# Nanobody substitutions against a Pseudomonas graminis zeta toxin domain-containing protein

Target, the zeta toxin domain-containing protein or possibly one domain of it: MLVLYVYQNPERAWEFVQAREKVEGRNIPMHGFVNQYFAAREVVNRLKYEFGHAVTVDIFIKNHDGSTKSYHQNIQQIDTHIPETYDRASLERRLNSSRFE

Starting nanobody, numbered sequentially rather than by an antibody scheme: QVQLVESGGGLVQAGGSLRLSCAASGRTLNDYIFGWFRQAPGKERESVAAILWSDGRTHYADSVKGRFTISRDNSKNTVYLQMNSLKPEDTAVYYCAAALGLFLFMPSAIDYWGQGTQVTVSS

Every structure and outcome here is a computer prediction, and nothing was measured in a laboratory.

Round 1. H59N changes a CDR2 histidine that lies against the target's Leu2, Leu4, Asp58, Phe60 and Tyr71 and hydrogen-bonds to Asp58. Predicted affinity rises sharply, and this becomes the working design. Asn59 keeps the Asp58 bond and the packing on Leu4 and Phe60, and adds a hydrogen bond to Tyr71. A compact polar group probably fits these strand residues better than a ring.

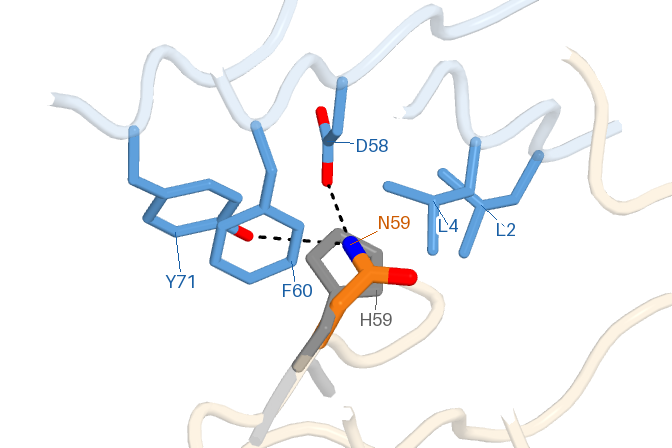
H59N near target Leu4, Asp58, Phe60 and Tyr71, with the old side chain gray, the new one orange and target residues blue. Each close-up shows one of several predicted models, with close polar atoms joined by dashes; a bond that most other predictions lack is treated as absent in the text.

Round 2. L104V shortens a CDR3 leucine that rests on target Tyr5, Ala40 and Val43. Computed binding goes down, so leucine stays. Valine only grazes the site, and the binder's Phe103 also loses Tyr5. The shorter branch seems unable to fill the space between strand and helix.

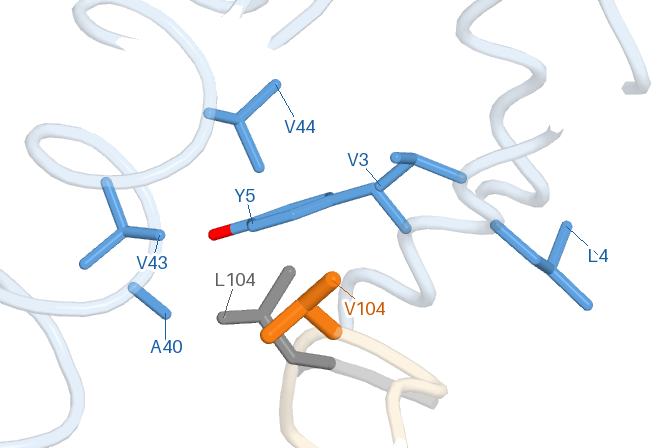
L104V with target Tyr5, Ala40 and Val43.

Round 3. F105L replaces a CDR3 phenylalanine that packs on target Leu4 and pairs with it backbone to backbone. The substitution is predicted to be very damaging and is dropped. Leucine preserves both interactions, while the binder's framework Ser47 loses target Leu2. The contacts explain little, though the broad ring may help brace the loop.

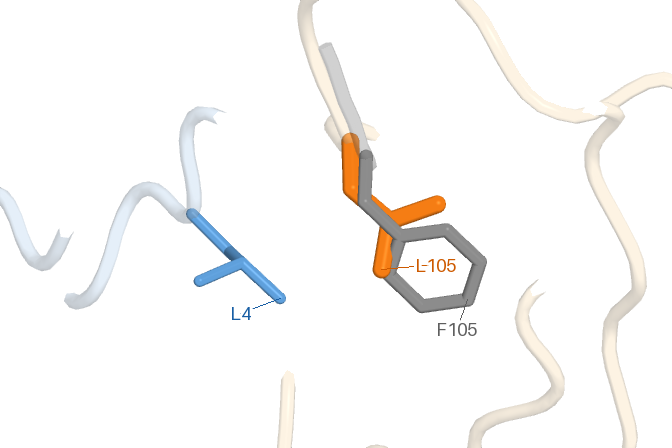
F105L beside target Leu4.

Round 4. D55E/R57I/N59H/M106I alters CDR2 and CDR3 together. Asp55 hydrogen-bonds to target Thr68, Arg57 lies on Phe60 and Thr68, Asn59 bonds to Asp58 and Tyr71, and Met106 brushes Val3, Val43 and Leu47. Predicted affinity falls steeply, and none is kept. Glu55 retains its bonds and Ile106 packs on Val3, but Ile57 loses Thr68 and His59 loses the Tyr71 bond. Undoing round 1 probably contributes, although the effects cannot be separated.

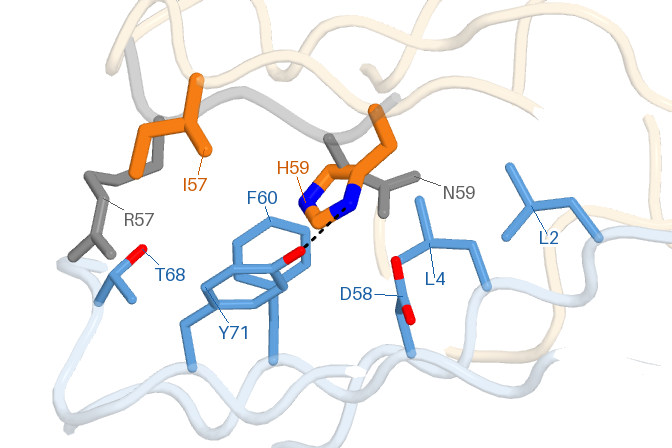
N59H and R57I with target Asp58, Phe60, Thr68 and Tyr71.

Round 5. R57V alone removes the arginine lying across target Phe60 and Thr68. Computed binding goes down, leaving the working design unchanged. Valine reaches only Phe60, and the binder's Asn59 slips off Leu4. A branched hydrocarbon may be a poor partner for the polar Thr68.

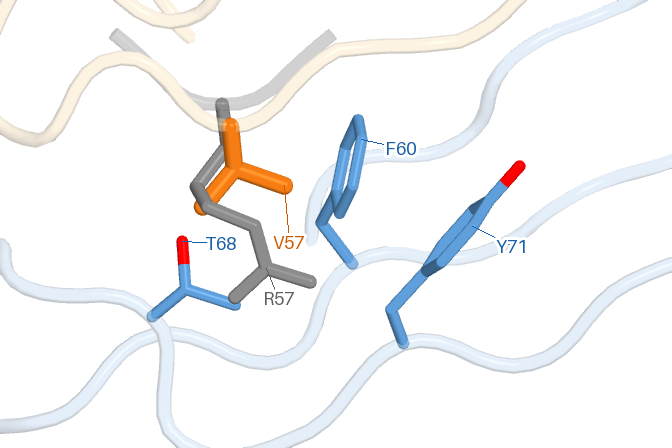
R57V with target Phe60, Thr68 and Tyr71.

Round 6. D31Y/R57S/G101D/L102A spans all three CDRs. Asp31 touches target Phe16, Arg57 covers Phe60 and Thr68, Gly101 has no steady partner, and Leu102 packs on Val17 and Phe33. The combination is predicted to be advantageous and is carried forward whole. Tyr31 lies on helix residues Ala19 and Arg20, Ser57 keeps Phe60 and hydrogen-bonds to Thr68, and Asp101 forms a salt bridge with Lys62. Ala102 makes only faint contact. The new polar pairings and broader CDR1 contact may outweigh that loss, but no substitution can be credited alone.

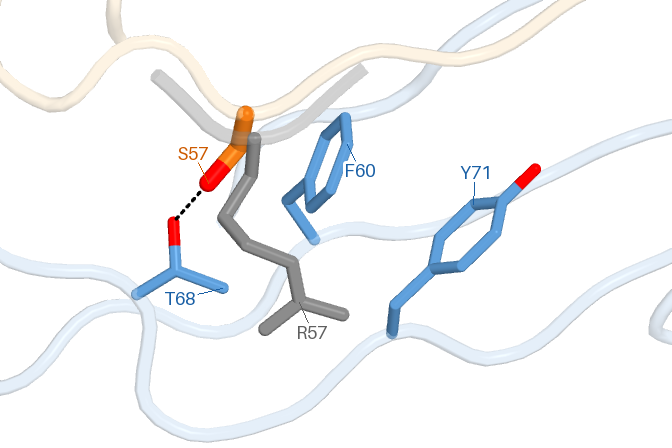
R57S with target Phe60, Thr68 and Tyr71.

Round 7. D101G/A102F/L104M/M106N reworks CDR3, where Asp101 pairs with target Lys62, Ala102 skims Val6 and Ala13, Leu104 sits on Tyr5, Ala40 and Val43, and Met106 touches Val3 and Val43. Predicted affinity falls, and the set is discarded. Phe102 gains packing on Gln8, Ala13, Phe16 and Val17, but the salt bridge disappears, Met104 trades Tyr5 for Val44, and Asn106 finds no stable partner. The added bulk apparently fails to repay these losses.

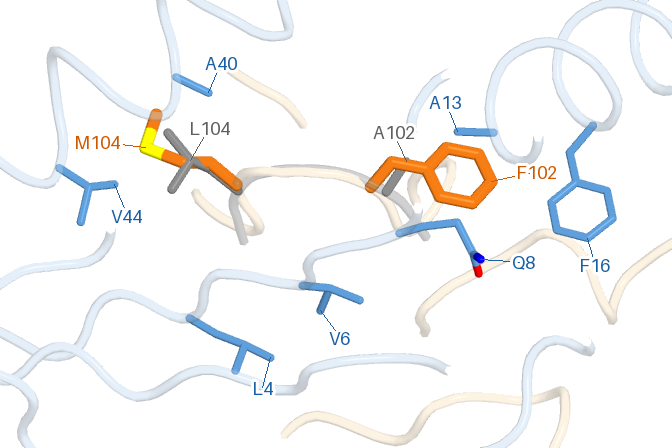
L104M and A102F with target Ala13, Phe16, Ala40 and Val44.

Round 8. D111W replaces a CDR3 aspartate that forms a salt bridge with target Arg26. Computed binding goes down markedly, and aspartate is retained. The nanobody docks differently, with Trp111 against Leu2 and Leu4 and hydrogen-bonded to the Leu2 backbone. Losing the charge pair may release the original pose.

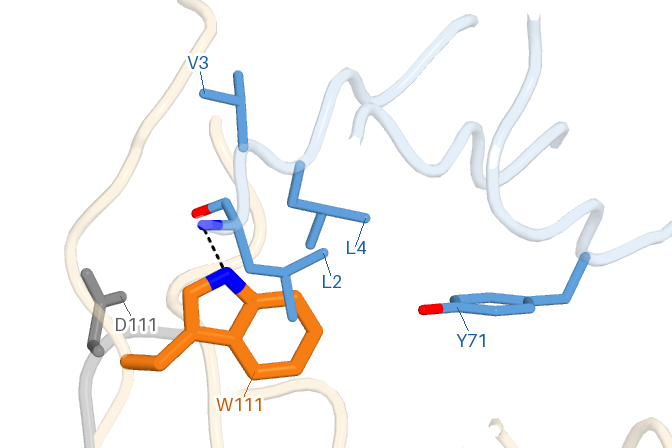
D111W with target Leu2, Val3, Leu4 and Tyr71, the old binder laid onto the new pose.

Round 9. A50V/S54G/F103L/L104F changes two lightly engaged CDR2 residues, Ala50 near target Leu4 and Ser54 near Lys62 and Gly66, along with two in CDR3. Phe103 pairs with the Val6 backbone and packs on Phe33, Gln36, Tyr37 and Ala40, while Leu104 contacts Tyr5, Ala40 and Val43. The set is predicted to be severely damaging and is not adopted. No reliable complex emerges. Swapping the ring and the leucine may spoil their fit, though the CDR2 changes could share the blame.

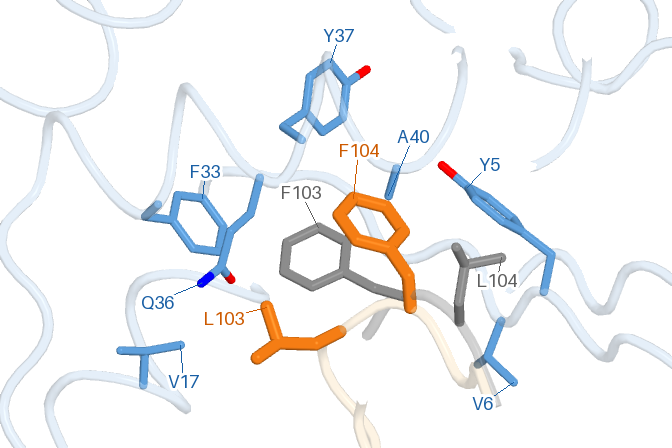
F103L and L104F with target Tyr5, Phe33, Gln36, Tyr37 and Ala40.

Round 10. F105L returns, now in the round 6 design, where Phe105 still packs and pairs with target Leu4. Predicted affinity falls, less steeply than before, and phenylalanine stays. Leucine again keeps both interactions, so the contacts do not account for the drop. The repeat suggests that the ring itself matters.

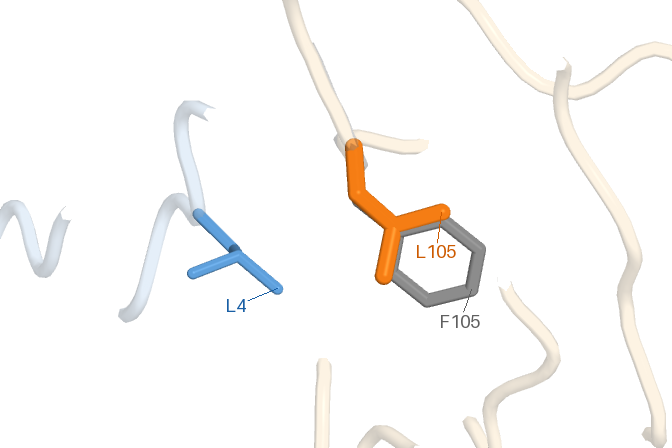
F105L against target Leu4.

Round 11. F105G removes that side chain from target Leu4 entirely. Computed binding goes far down, and the variant is set aside. Its placement on the target is uncertain. Glycine offers no side-chain packing and adds flexibility, which could undermine the backbone pairing.

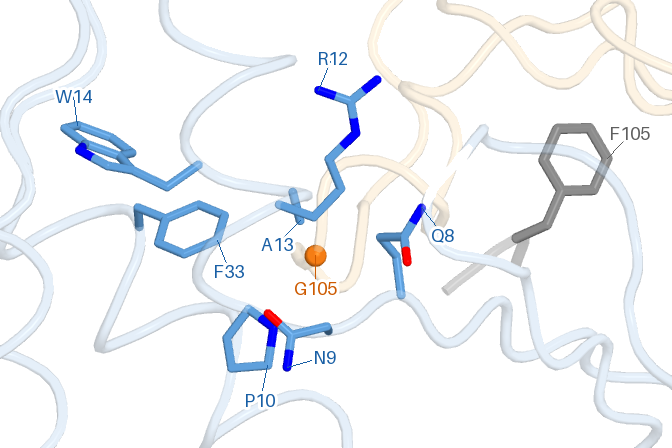
F105G laid onto the earlier design's pose, with target Gln8, Ala13, Trp14 and Phe33.

Round 12. T28M changes a CDR1 threonine that touches target Val23 and hydrogen-bonds to Glu24. Predicted affinity rises, making this the working design. Met28 rests on Ala19 instead. The binder's Tyr31 and Tyr32 give up packing on Arg20, while Tyr31 gains Phe16 and a hydrogen bond to Glu15. The benefit may come from CDR1 resettling along the helix as much as from methionine itself.

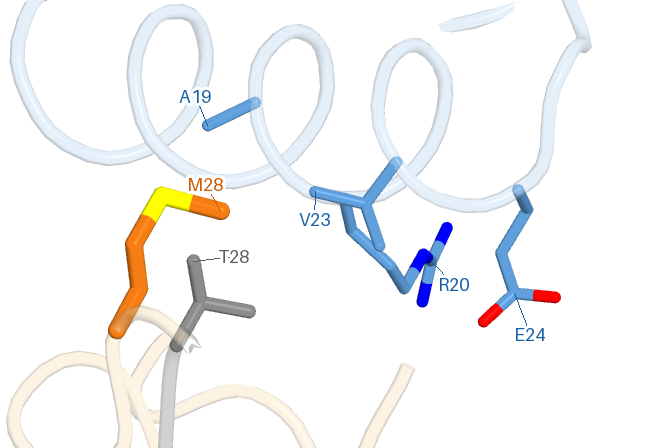
T28M with target Ala19, Arg20, Val23 and Glu24.

Round 13. D111L replaces the aspartate, which now packs and forms a salt bridge with target Arg20. This is predicted to be highly damaging, so Asp111 remains. No dependable pose is found. With tryptophan also faring badly, the likely need is a negative charge facing the target's arginines.

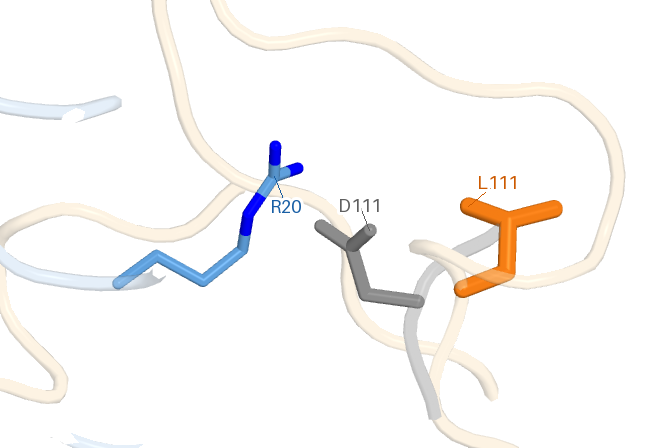
D111L laid onto the earlier design's pose, with target Arg20.

Round 14. L52H exchanges a CDR2 leucine that lies on target Phe60 and Lys62. The substitution is predicted to be tolerated, with no clear gain, and leucine is kept. His52 holds on to Phe60 and hydrogen-bonds to Lys62, a bond that plausibly offsets the lost packing.

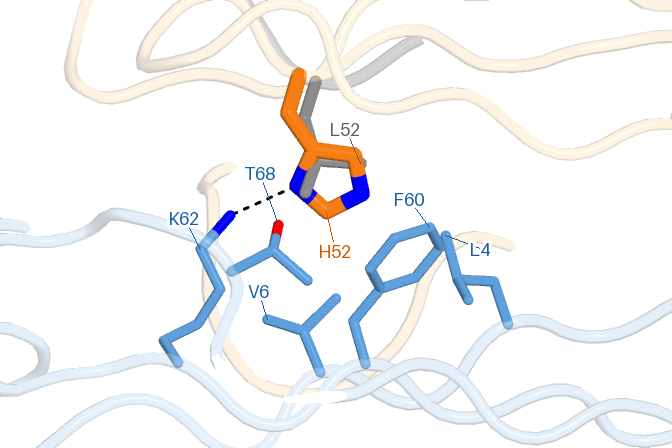
L52H with target Phe60 and Lys62.

Round 15. Y31F/Y32R/S57Q/A102P touches each CDR. Tyr31 bonds to target Glu15 and packs on Phe16 and Ala19, Tyr32 grazes Arg20, Ser57 meets Phe60 and bonds to Thr68, and Ala102 sits on Ala13. Predicted affinity falls a long way, and all are dropped. Phe31 has no steady contact, Arg32 bonds to Gln8, Gln57 packs without the Thr68 bond, and Pro102 hardly engages. The binder's Met28 also leaves Ala19. Lost hydroxyl bonds or a proline-distorted loop could be responsible.

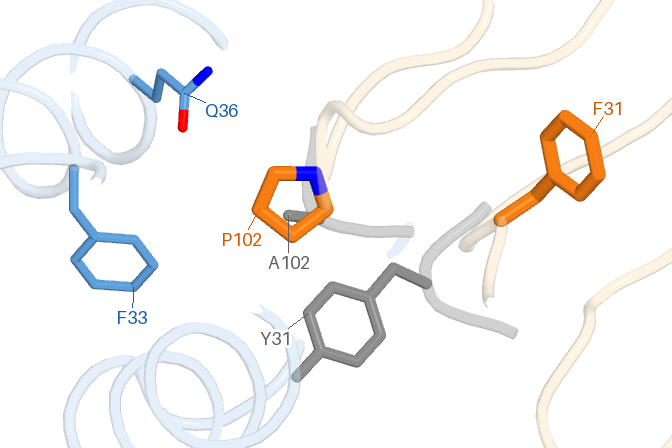
Y31F and A102P with target Phe33 and Gln36, the old binder laid onto the new pose.

Round 16. N59D puts a charge on the residue that packs on target Leu4 and Tyr71 and hydrogen-bonds to Asp58. Computed binding holds about level, and asparagine stays. Asp59 bonds to Tyr71 and adds packing on Phe60, perhaps balancing repulsion from Asp58. Compact polar shape seems to count for more here than charge.

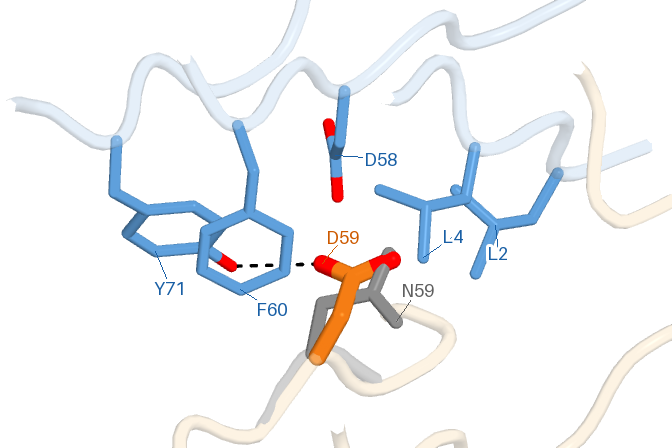
N59D with target Leu4, Asp58, Phe60 and Tyr71.

The best design overall comes from round 12 and carries T28M/D31Y/R57S/H59N/G101D/L102A. Its interface is modelled confidently, and its predicted affinity is far above that of the start.

Final nanobody: QVQLVESGGGLVQAGGSLRLSCAASGRMLNYYIFGWFRQAPGKERESVAAILWSDGSTNYADSVKGRFTISRDNSKNTVYLQMNSLKPEDTAVYYCAAALDAFLFMPSAIDYWGQGTQVTVSS

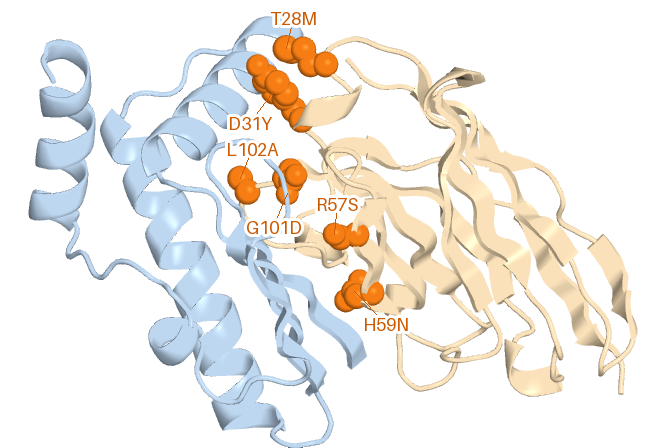
The final complex, target pale blue and binder pale orange, with side chains that differ from the start as orange spheres.

The predictions favor a CDR3 whose backbone pairs with target Leu4 and Val6. Within it, Phe103 lies against the helix bearing Phe33 and Tyr37, Leu104 reaches Tyr5, Ala40 and Val43, and Phe105 covers Leu4. Shrinking 104 or 105 is disfavored, while the evidence for Phe103 comes only from its contacts and a combined change. Asp111 should keep facing the target's arginines, since hydrophobic replacements disrupt the modelled pose.

In CDR2, the predictions prefer asparagine or aspartate to histidine at 59, near target Asp58 and Tyr71. They accept leucine or histidine at 52 and disfavor valine at 57. In CDR1, they favor methionine at 28, against target Ala19. The binder's Tyr31 on the same helix, Ser57 at Thr68 and Asp101 at Lys62 are reasonable to keep, though they arrived together with Ala102 and their separate worth is unknown.